# A nanobody against a bacterial addiction module antitoxin

The surface covered by this nanobody lay near the N-terminus of its target, a bacterial addiction module antitoxin. It combined a short strand with helices on which hydrophobic side chains sat among lysines and an arginine.

Target: MAIYYSAAFKRQVKRLVQRYPKIRDDIQPTIHALESGKTPGNRIQGTGCVLYKVRIKNTSAARGKSGGYRIIYYLQTANDVLLVTIYSKSEQSDITTSELLSIIKEE

Starting nanobody: QVQLVESGGGLVQAGGSLRLSCAASGSISSIIFWGWYRQAPGKQRELVAAIFEDGDVSYADSVKGRFTLSRDNAKNTVYLQMNSLKPEDTAVYYCNVFVPRNYWGQGTQVTVSS

The two are predicted to dock like this:
């Protein structure tokens, strides 16, 4: 599948990489899975869009932290994936459906 | 597919300067991050400097004021100007671009003698 990424996703990576320098390596297994046509993670219900949330280990975080990253992605077509956003669960609450739809609409 | 070619490393005396170059071949139509990491023997790889799509540049605290990262879009190249070099700057310097896939150069050695 072809992978695209939102302005929000870019902004979050820029913010997160300063504290978590291994973030780019941590997301690679998910990127590779999506490119191969797999859909890792769990479907987000109730949005009217084919959205998934996938959990990713944060290897920059101190041992004993329960967080990790969440990537939200949108299957726009059978061949196109939009990376909608990424956040650290240890630093932020889960993103709302309203926020997700707003990000997608701006695209 | 992106390939990165690094150049400009070498041996220099403390207080000296070097300019590293990283030329990209292939299409980099939308980047998140393009910059430099370094790894000294027995140490973890650390971020040195990165330029983002919006033009902002981030530097490690240990190099602020001494190193300058710039991008030449016409040549599809980033440059790391390293001034006032110290022995602790000795490392292999790696070019990296993130789109969100990681691409790494093969590394260029910088050695700063006292």
């Amino acid at each position: 599948m072809a992978i695209y990424y939102s302005a929000a996703f870019k902004r979050q990576v820029k913010r997160l990489v300063q504290r978590y320098p291994k973030i780019r390596d941590d997301i690679q297994p998910t990127i590779h899975a999506l490119e191969s046509g797999k859909t890792p993670g769990n479907r987000i219900q109730g949005t009217g869009c084919v959205l998934y949330k996938v959990r990713i280990k944060n290897t920059s975080a101190a041992r004993g932290k329960s967080g990790g990253y969440r990537i939200i992605y949108y299957l726009q077509t059978a061949n196109d994936v939009l990376l909608v956003t990424i956040y650290s669960k240890s630093e932020q609450s889960d993103i709302t459906t309203s926020e997700l739809l707003s990000i997608i609409k701006e695209e | 597919q992106v390939q990165l070619v690094e150049s400009g490393g070498g041996l220099v005396q403390a207080g000296g300067s070097l300019r590293l170059s990283c030329a990209a071949s292939g299409s980099i139509s939308s980047i998140i991050f393009w910059g430099w990491y370094r790894q000294a023997p027995g140490k973890q790889r650390e971020l040195v400097a990165a330029i983002f799509e919006d033009g902002d540049v981030s530097y490690a605290d240990s190099v602020k004021g001494r190193f300058t990262l710039s991008r030449d879009n016409a040549k599809n190249t980033v440059y790391l100007q390293m001034n006032s070099l110290k022995p602790e700057d000795t490392a292999v310097y790696y070019c990296n671009v993130f789109v969100p896939r990681n691409y790494w150069g093969q590394g260029t050695q910088v050695t700063v003698s006292s």

Numbering runs sequentially along each chain, not by an antibody scheme. All structures were computed, as was every verdict on whether a mutation strengthened, weakened or maintained binding; nothing was measured.

At the start, the binder's CDR1 reached target F9, K10, V13 and R24, its CDR2 covered K10, K14 and V17, and its CDR3 stretched from Y5 to the helix carrying R24 and Q28. Each design was made from, and compared with, the best so far, called the incumbent.

## Design 1: F52R

F52, in the binder's CDR2, packed against target K14 and V17. With arginine there, the design scored below the starting nanobody, and no reliable pose emerged. Losing a nonpolar ring while placing a positive charge beside a lysine was a plausible cause.

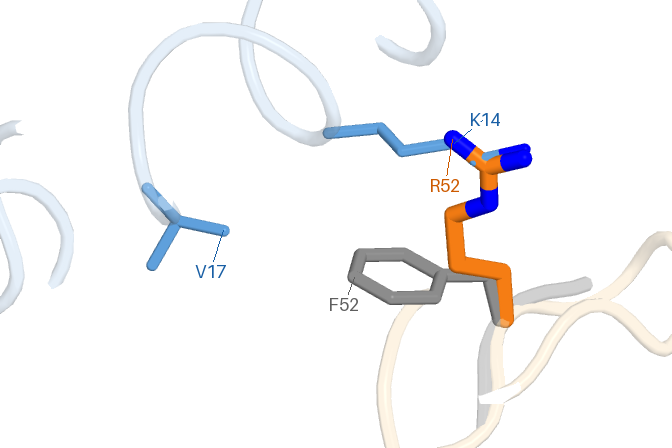
F52R laid onto the earlier pose near target K14 and V17, with the old side chain gray, the new one orange and target residues blue. Dashes in these pictures mark polar contacts in a single prediction; a bond that most other predictions lack is treated as absent in the text.

## Design 2: S30N+V57A+S58A

Binder S30, in CDR1, hydrogen-bonded to target K10. In CDR2, V57 made no lasting contact and S58 grazed target Q18. The triple mutant ranked far higher and became the incumbent.

N30 kept the bond to K10, A58 packed against Q18, and A57 stayed out of contact. Binder P100 gained packing with target I3, although other CDR3 contacts disappeared, including R101's salt bridge to target E35. A better overall fit was possible, but no single mutation could be credited.

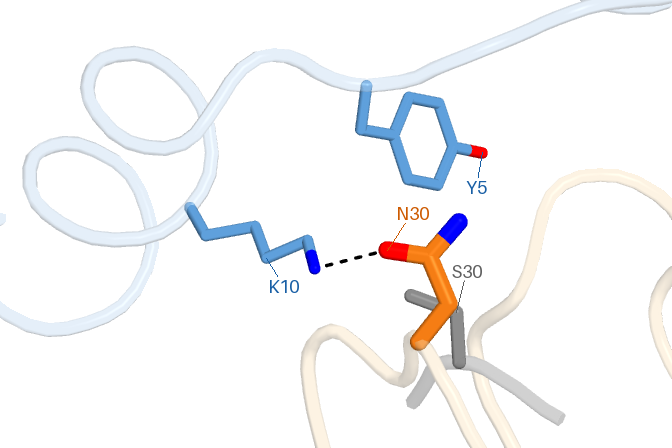
S30N with target Y5 and K10.

## Design 3: N30Q+F33L+P100M

Binder N30 bonded to target K10, F33 lay against R24 in the second helix, and CDR3's P100 rested on the strand residues I3 and Y5. The modelled interface deteriorated sharply, leaving no dependable pose. Removing an aromatic ring and a loop-stiffening proline might both have hurt, but their effects could not be separated from that of N30Q.

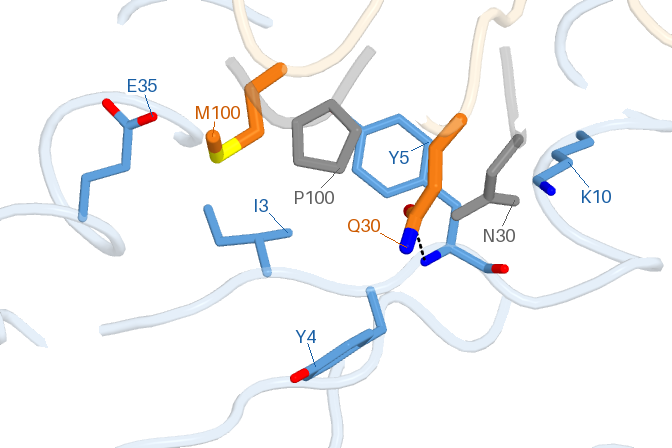
P100M and N30Q with target I3, Y4, Y5, K10 and E35.

## Design 4: N30W+I32F+P100I

Besides N30 at target K10 and P100 at the strand, this design changed CDR1's I32, which nestled against target Y5, F9 and V13. It scored far below the incumbent and could not be placed with confidence. Two larger aromatics in CDR1 may have crowded the site, though the proline was also gone.

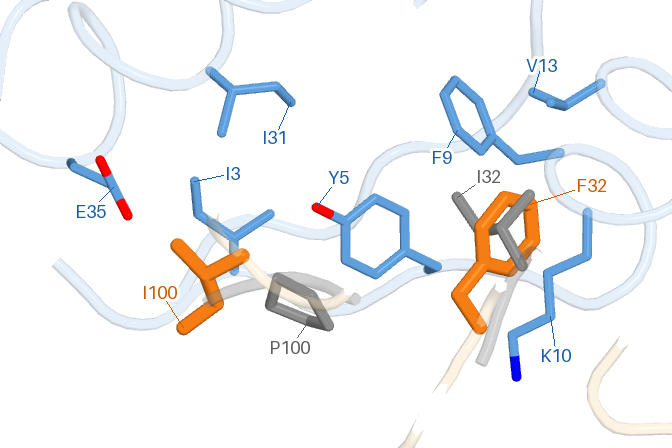
P100I and I32F with target I3, Y5, F9, K10, V13, I31 and E35.

## Design 5: N30F+A58L+P100L

Binder N30, A58 and P100, which touched target K10, Q18 and the I3/Y5 pair respectively, all became larger and more hydrophobic. This nanobody was predicted to bind much more weakly, and its pose was uncertain. Extra nonpolar bulk helps only where there is room for it. Like designs 3 and 4, however, this one replaced both N30 and P100, so the cause remained ambiguous.

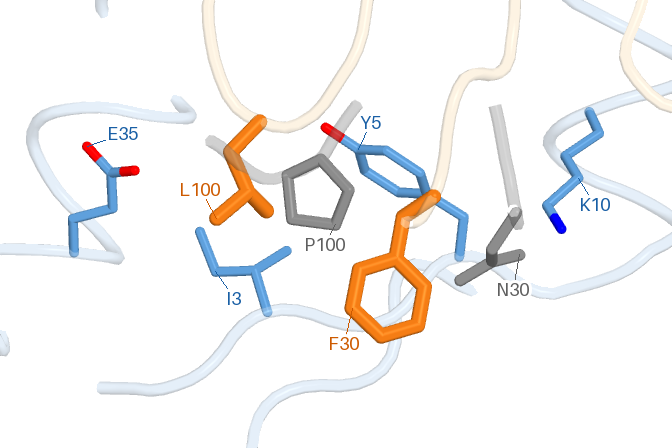
P100L and N30F with target I3, Y5, K10 and E35.

## Design 6: F98Y+V99A+P100V

In the binder's CDR3, F98 packed against target R24 and I27, V99's backbone hydrogen-bonded to Y5, and P100 covered I3 and Y5. The design ranked lower than the incumbent.

A99 retained the backbone bond, which needs no particular side chain. Y98 kept only R24, however, and V100 only I3. Thinner hydrophobic packing probably contributed, though no mutation was isolated.

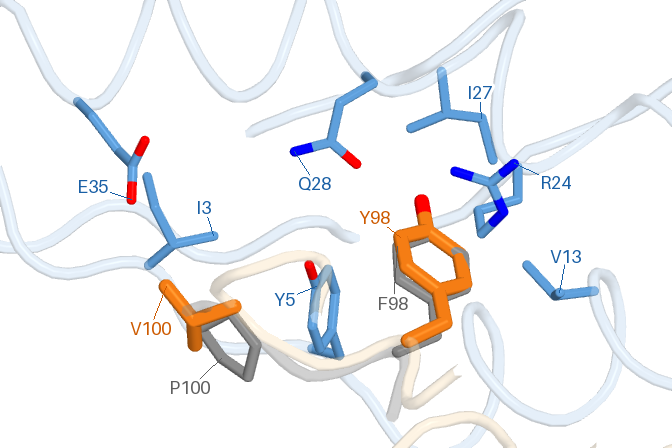
F98Y and P100V with target I3, Y5, V13, R24, I27, Q28 and E35.

## Design 7: D56N

D56, in the binder's CDR2, packed against target K14 and formed a salt bridge with it. Predicted binding was far weaker with asparagine, which hardly reached the lysine. Since the two side chains are nearly the same shape, the negative charge was probably what mattered.

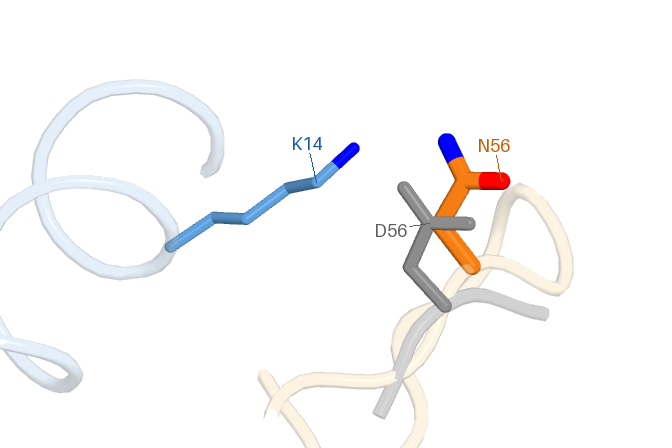
D56N with target K14.

## Design 8: N102D

In the incumbent, CDR3's N102 only brushed target R24 and Q28. Aspartate improved the modelled interface greatly, and the mutation was carried forward.

D102 packed against R24, formed a salt bridge with it and hydrogen-bonded to Q28. Elsewhere, binder N30 gained contact with target Y5 and P100's backbone bonded to Q28, while a few contacts, including A58 with Q18, lapsed. This was design 7's chemistry in reverse: a carboxylate beside a basic residue likely anchored the loop better than an amide.

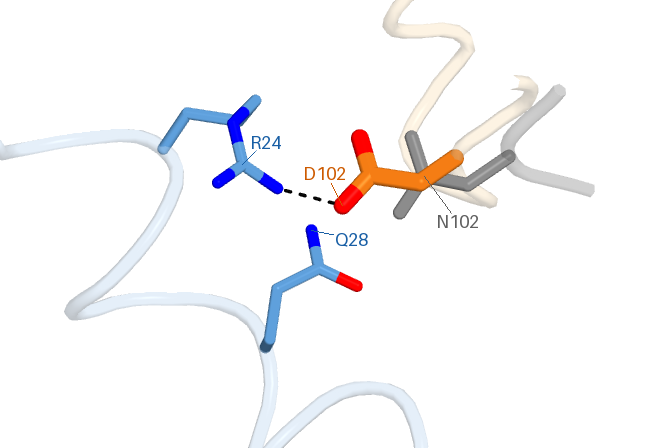
N102D with target R24 and Q28.

## Design 9: P100S

Binder P100 now lay against target Y5, I31 and L83, with its backbone bonded to Q28. The serine variant scored below the incumbent.

S100 packed only against I3, and binder N30 lost its hold on target Y5 and K10. Proline's nonpolar ring and constrained backbone probably suited this patch, consistent with the earlier combinations that removed it.

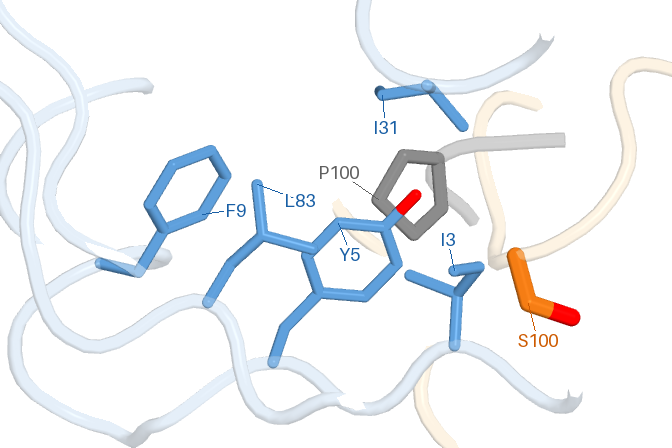
P100S with target I3, Y5, F9, I31 and L83.

## Design 10: F52Y

This mutation added a hydroxyl to binder F52, the ring resting on target K14 and V17. The design ranked far lower.

Y52 made no persistent contact, and binder N30 again lost target Y5 and K10. The site may have had no room or partner for a polar tip, which would also fit the arginine result.

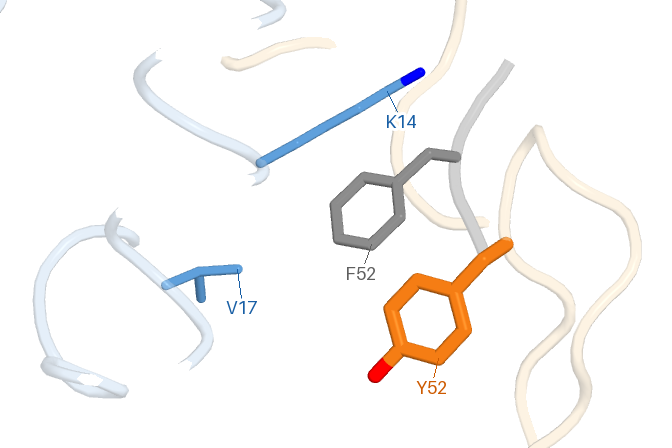
F52Y with target K14 and V17.

## Design 11: D102Y

Binder D102 paired with target R24 and hydrogen-bonded to Q28. With tyrosine in its place, the modelled interface deteriorated markedly.

Y102 packed against both residues and hydrogen-bonded to target D25, but the salt bridge was gone, as was P100's backbone bond to Q28. The new contacts apparently could not replace charge pairing.

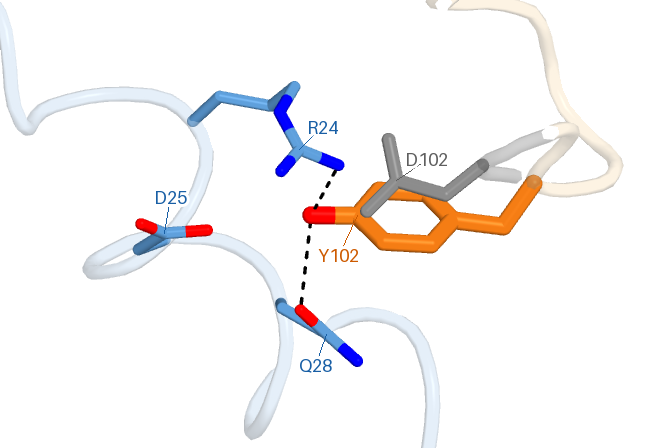
D102Y with target R24, D25 and Q28.

## Design 12: F98L

The ring of binder F98 spanned target R24 and I27. The leucine variant was predicted to bind far more weakly.

L98 kept R24 but lost I27, and binder D102 came close to the like-charged target D25. Leucine, although hydrophobic, probably lacked the reach and flat face needed here.

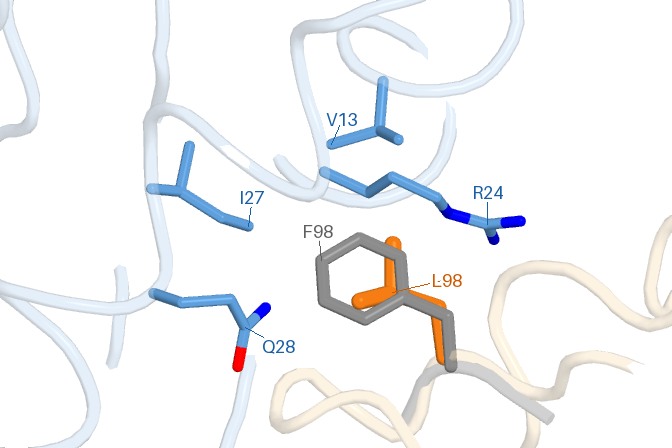
F98L with target V13, R24, I27 and Q28.

## Design 13: V99S

V99, in the binder's CDR3, had only glancing contact with target Y5 by this stage. The serine variant scored far above the incumbent and replaced it.

S99 was just as marginal a contact, so its own interactions did not explain the gain. Binder N30 now bonded to the backbone of target Y5, I32 packed against K10, and P100 regained I3. Several hydrogen bonds went, including N30's to K10. An indirect adjustment of the loops was one possible reading.

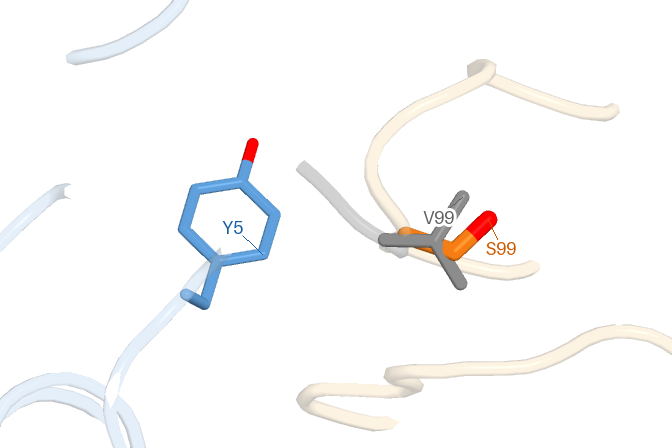
V99S with target Y5.

## Design 14: F98L

With S99 beside it, binder F98 still packed against target R24 and I27. Leucine ranked lower on this background too, though by less than in design 12. L98 again touched only R24, supporting the inference that reaching I27 mattered.

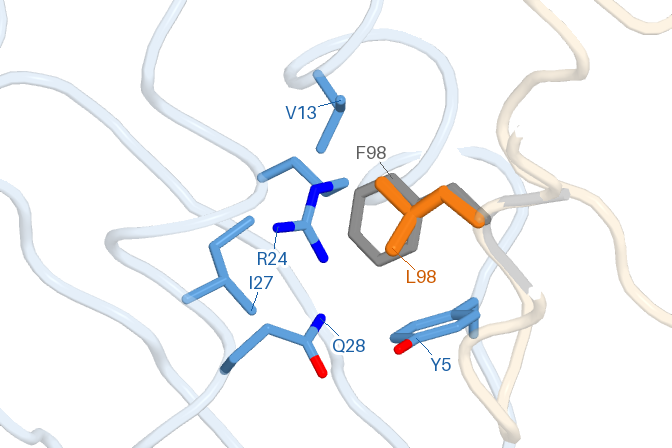
F98L with target Y5, V13, R24, I27 and Q28.

## Design 15: F52Q

Binder F52, still against target K14 and V17, became glutamine. The design fell far below the incumbent.

Q52 found no stable partner and the nanobody shifted, with binder I32 leaving target Y5 and F9. Arginine, tyrosine and glutamine had each introduced polarity here, suggesting that a wholly nonpolar ring helped hold the pose.

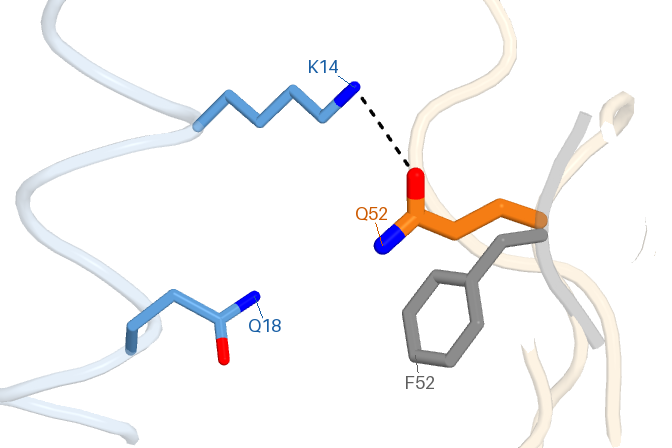
F52Q near target K14 and Q18, with the old binder laid onto the new pose.

## Design 16: D102R

This mutation reversed the charge of binder D102, the salt-bridge partner of target R24. Much weaker binding was predicted.

R102 merely skimmed target Q28 and no longer engaged R24, probably because the two arginines repelled each other. Aspartate had now scored well above neutral, aromatic and basic alternatives.

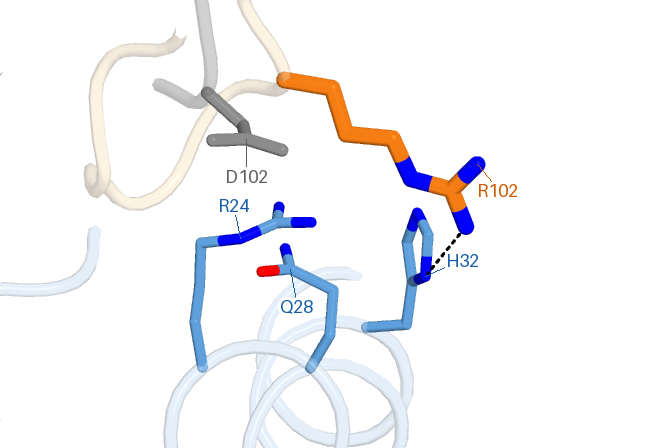
D102R with target R24, Q28 and H32.

## Design 17: F33I+D54F+D56N

Binder F33 packed against target V13 and R24, while D54 and D56 in CDR2 formed salt bridges with K14. The modelled interface deteriorated severely.

The pose moved: I33 only grazed V17 and R24, and neither F54 nor N56 held the target. Binder E53 paired with K14 instead. D56N alone had been costly in design 7, so the harm from the other two mutations could not be judged.

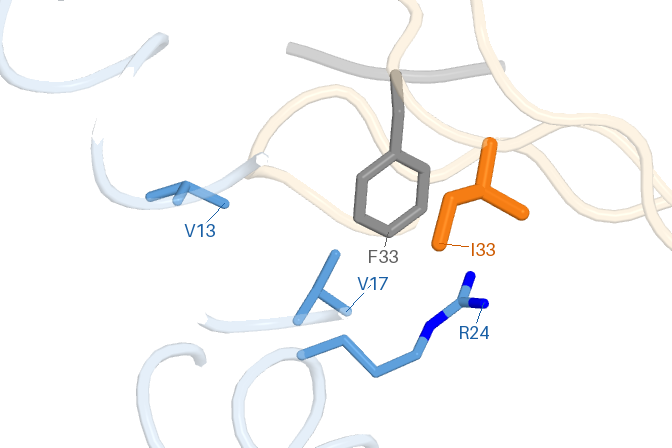
F33I with target V13, V17 and R24.

## Design 18: F33Y

Here the only change was a hydroxyl on binder F33, the CDR1 ring against target V13 and R24. The design scored about level with the incumbent, which stayed in place.

Y33 kept V13 but no longer packed against R24. Unlike position 52, this site seemed to tolerate a polar tip on its ring.

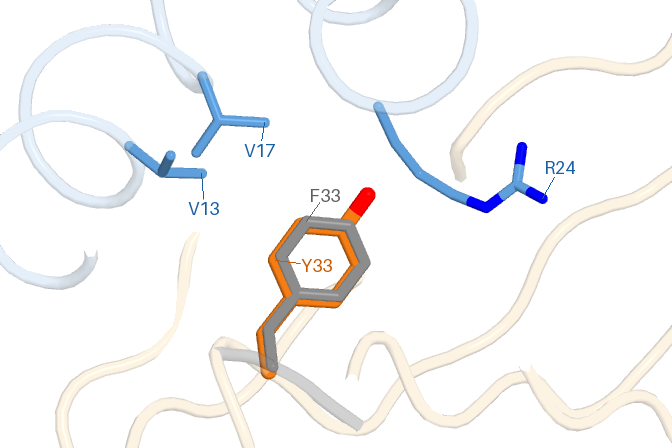
F33Y with target V13, V17 and R24.

## The best design

Design 13 was the best overall, carrying S30N+V57A+S58A+V99S+N102D. It ranked far higher than the starting nanobody, and its interface was predicted with confidence.

Final nanobody: QVQLVESGGGLVQAGGSLRLSCAASGSISNIIFWGWYRQAPGKQRELVAAIFEDGDAAYADSVKGRFTLSRDNAKNTVYLQMNSLKPEDTAVYYCNVFSPRDYWGQGTQVTVSS

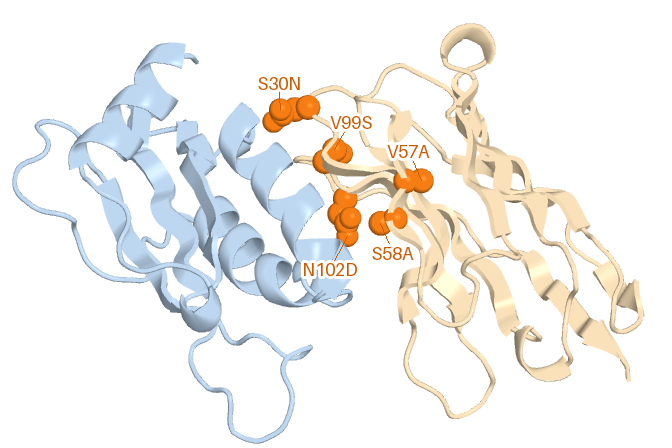
The final complex, with the target pale blue, the binder pale orange and side chains that differ from the start as orange spheres.

## What the target wants from a binder

The predictions favored acidic side chains facing the target's basic residues. Binder D56 at K14 and D102 at R24 had the strongest support, since asparagine scored far lower at either position. Binder D54 and E53 also paired with target K14 and K10, although neither was tested alone.

Among these charges, the models favored particular nonpolar shapes in the binder: F52 over target K14 and V17, F98 across R24 and I27, and P100 against I3 and Y5. Position 33, beside target V13, accepted phenylalanine or tyrosine. Binder I32 covered target Y5, F9, K10 and V13, and N30 bonded to Y5's backbone, but both positions were varied only in combinations. Framework Y37 and W104 added packing around target R24. Serine was preferred to valine at binder position 99, for reasons that remained unclear.

The changes to avoid, by these predictions, were neutralizing binder D56 or D102, reversing D102's charge, adding polarity at 52, shrinking F98, replacing P100, and enlarging several contact residues at once.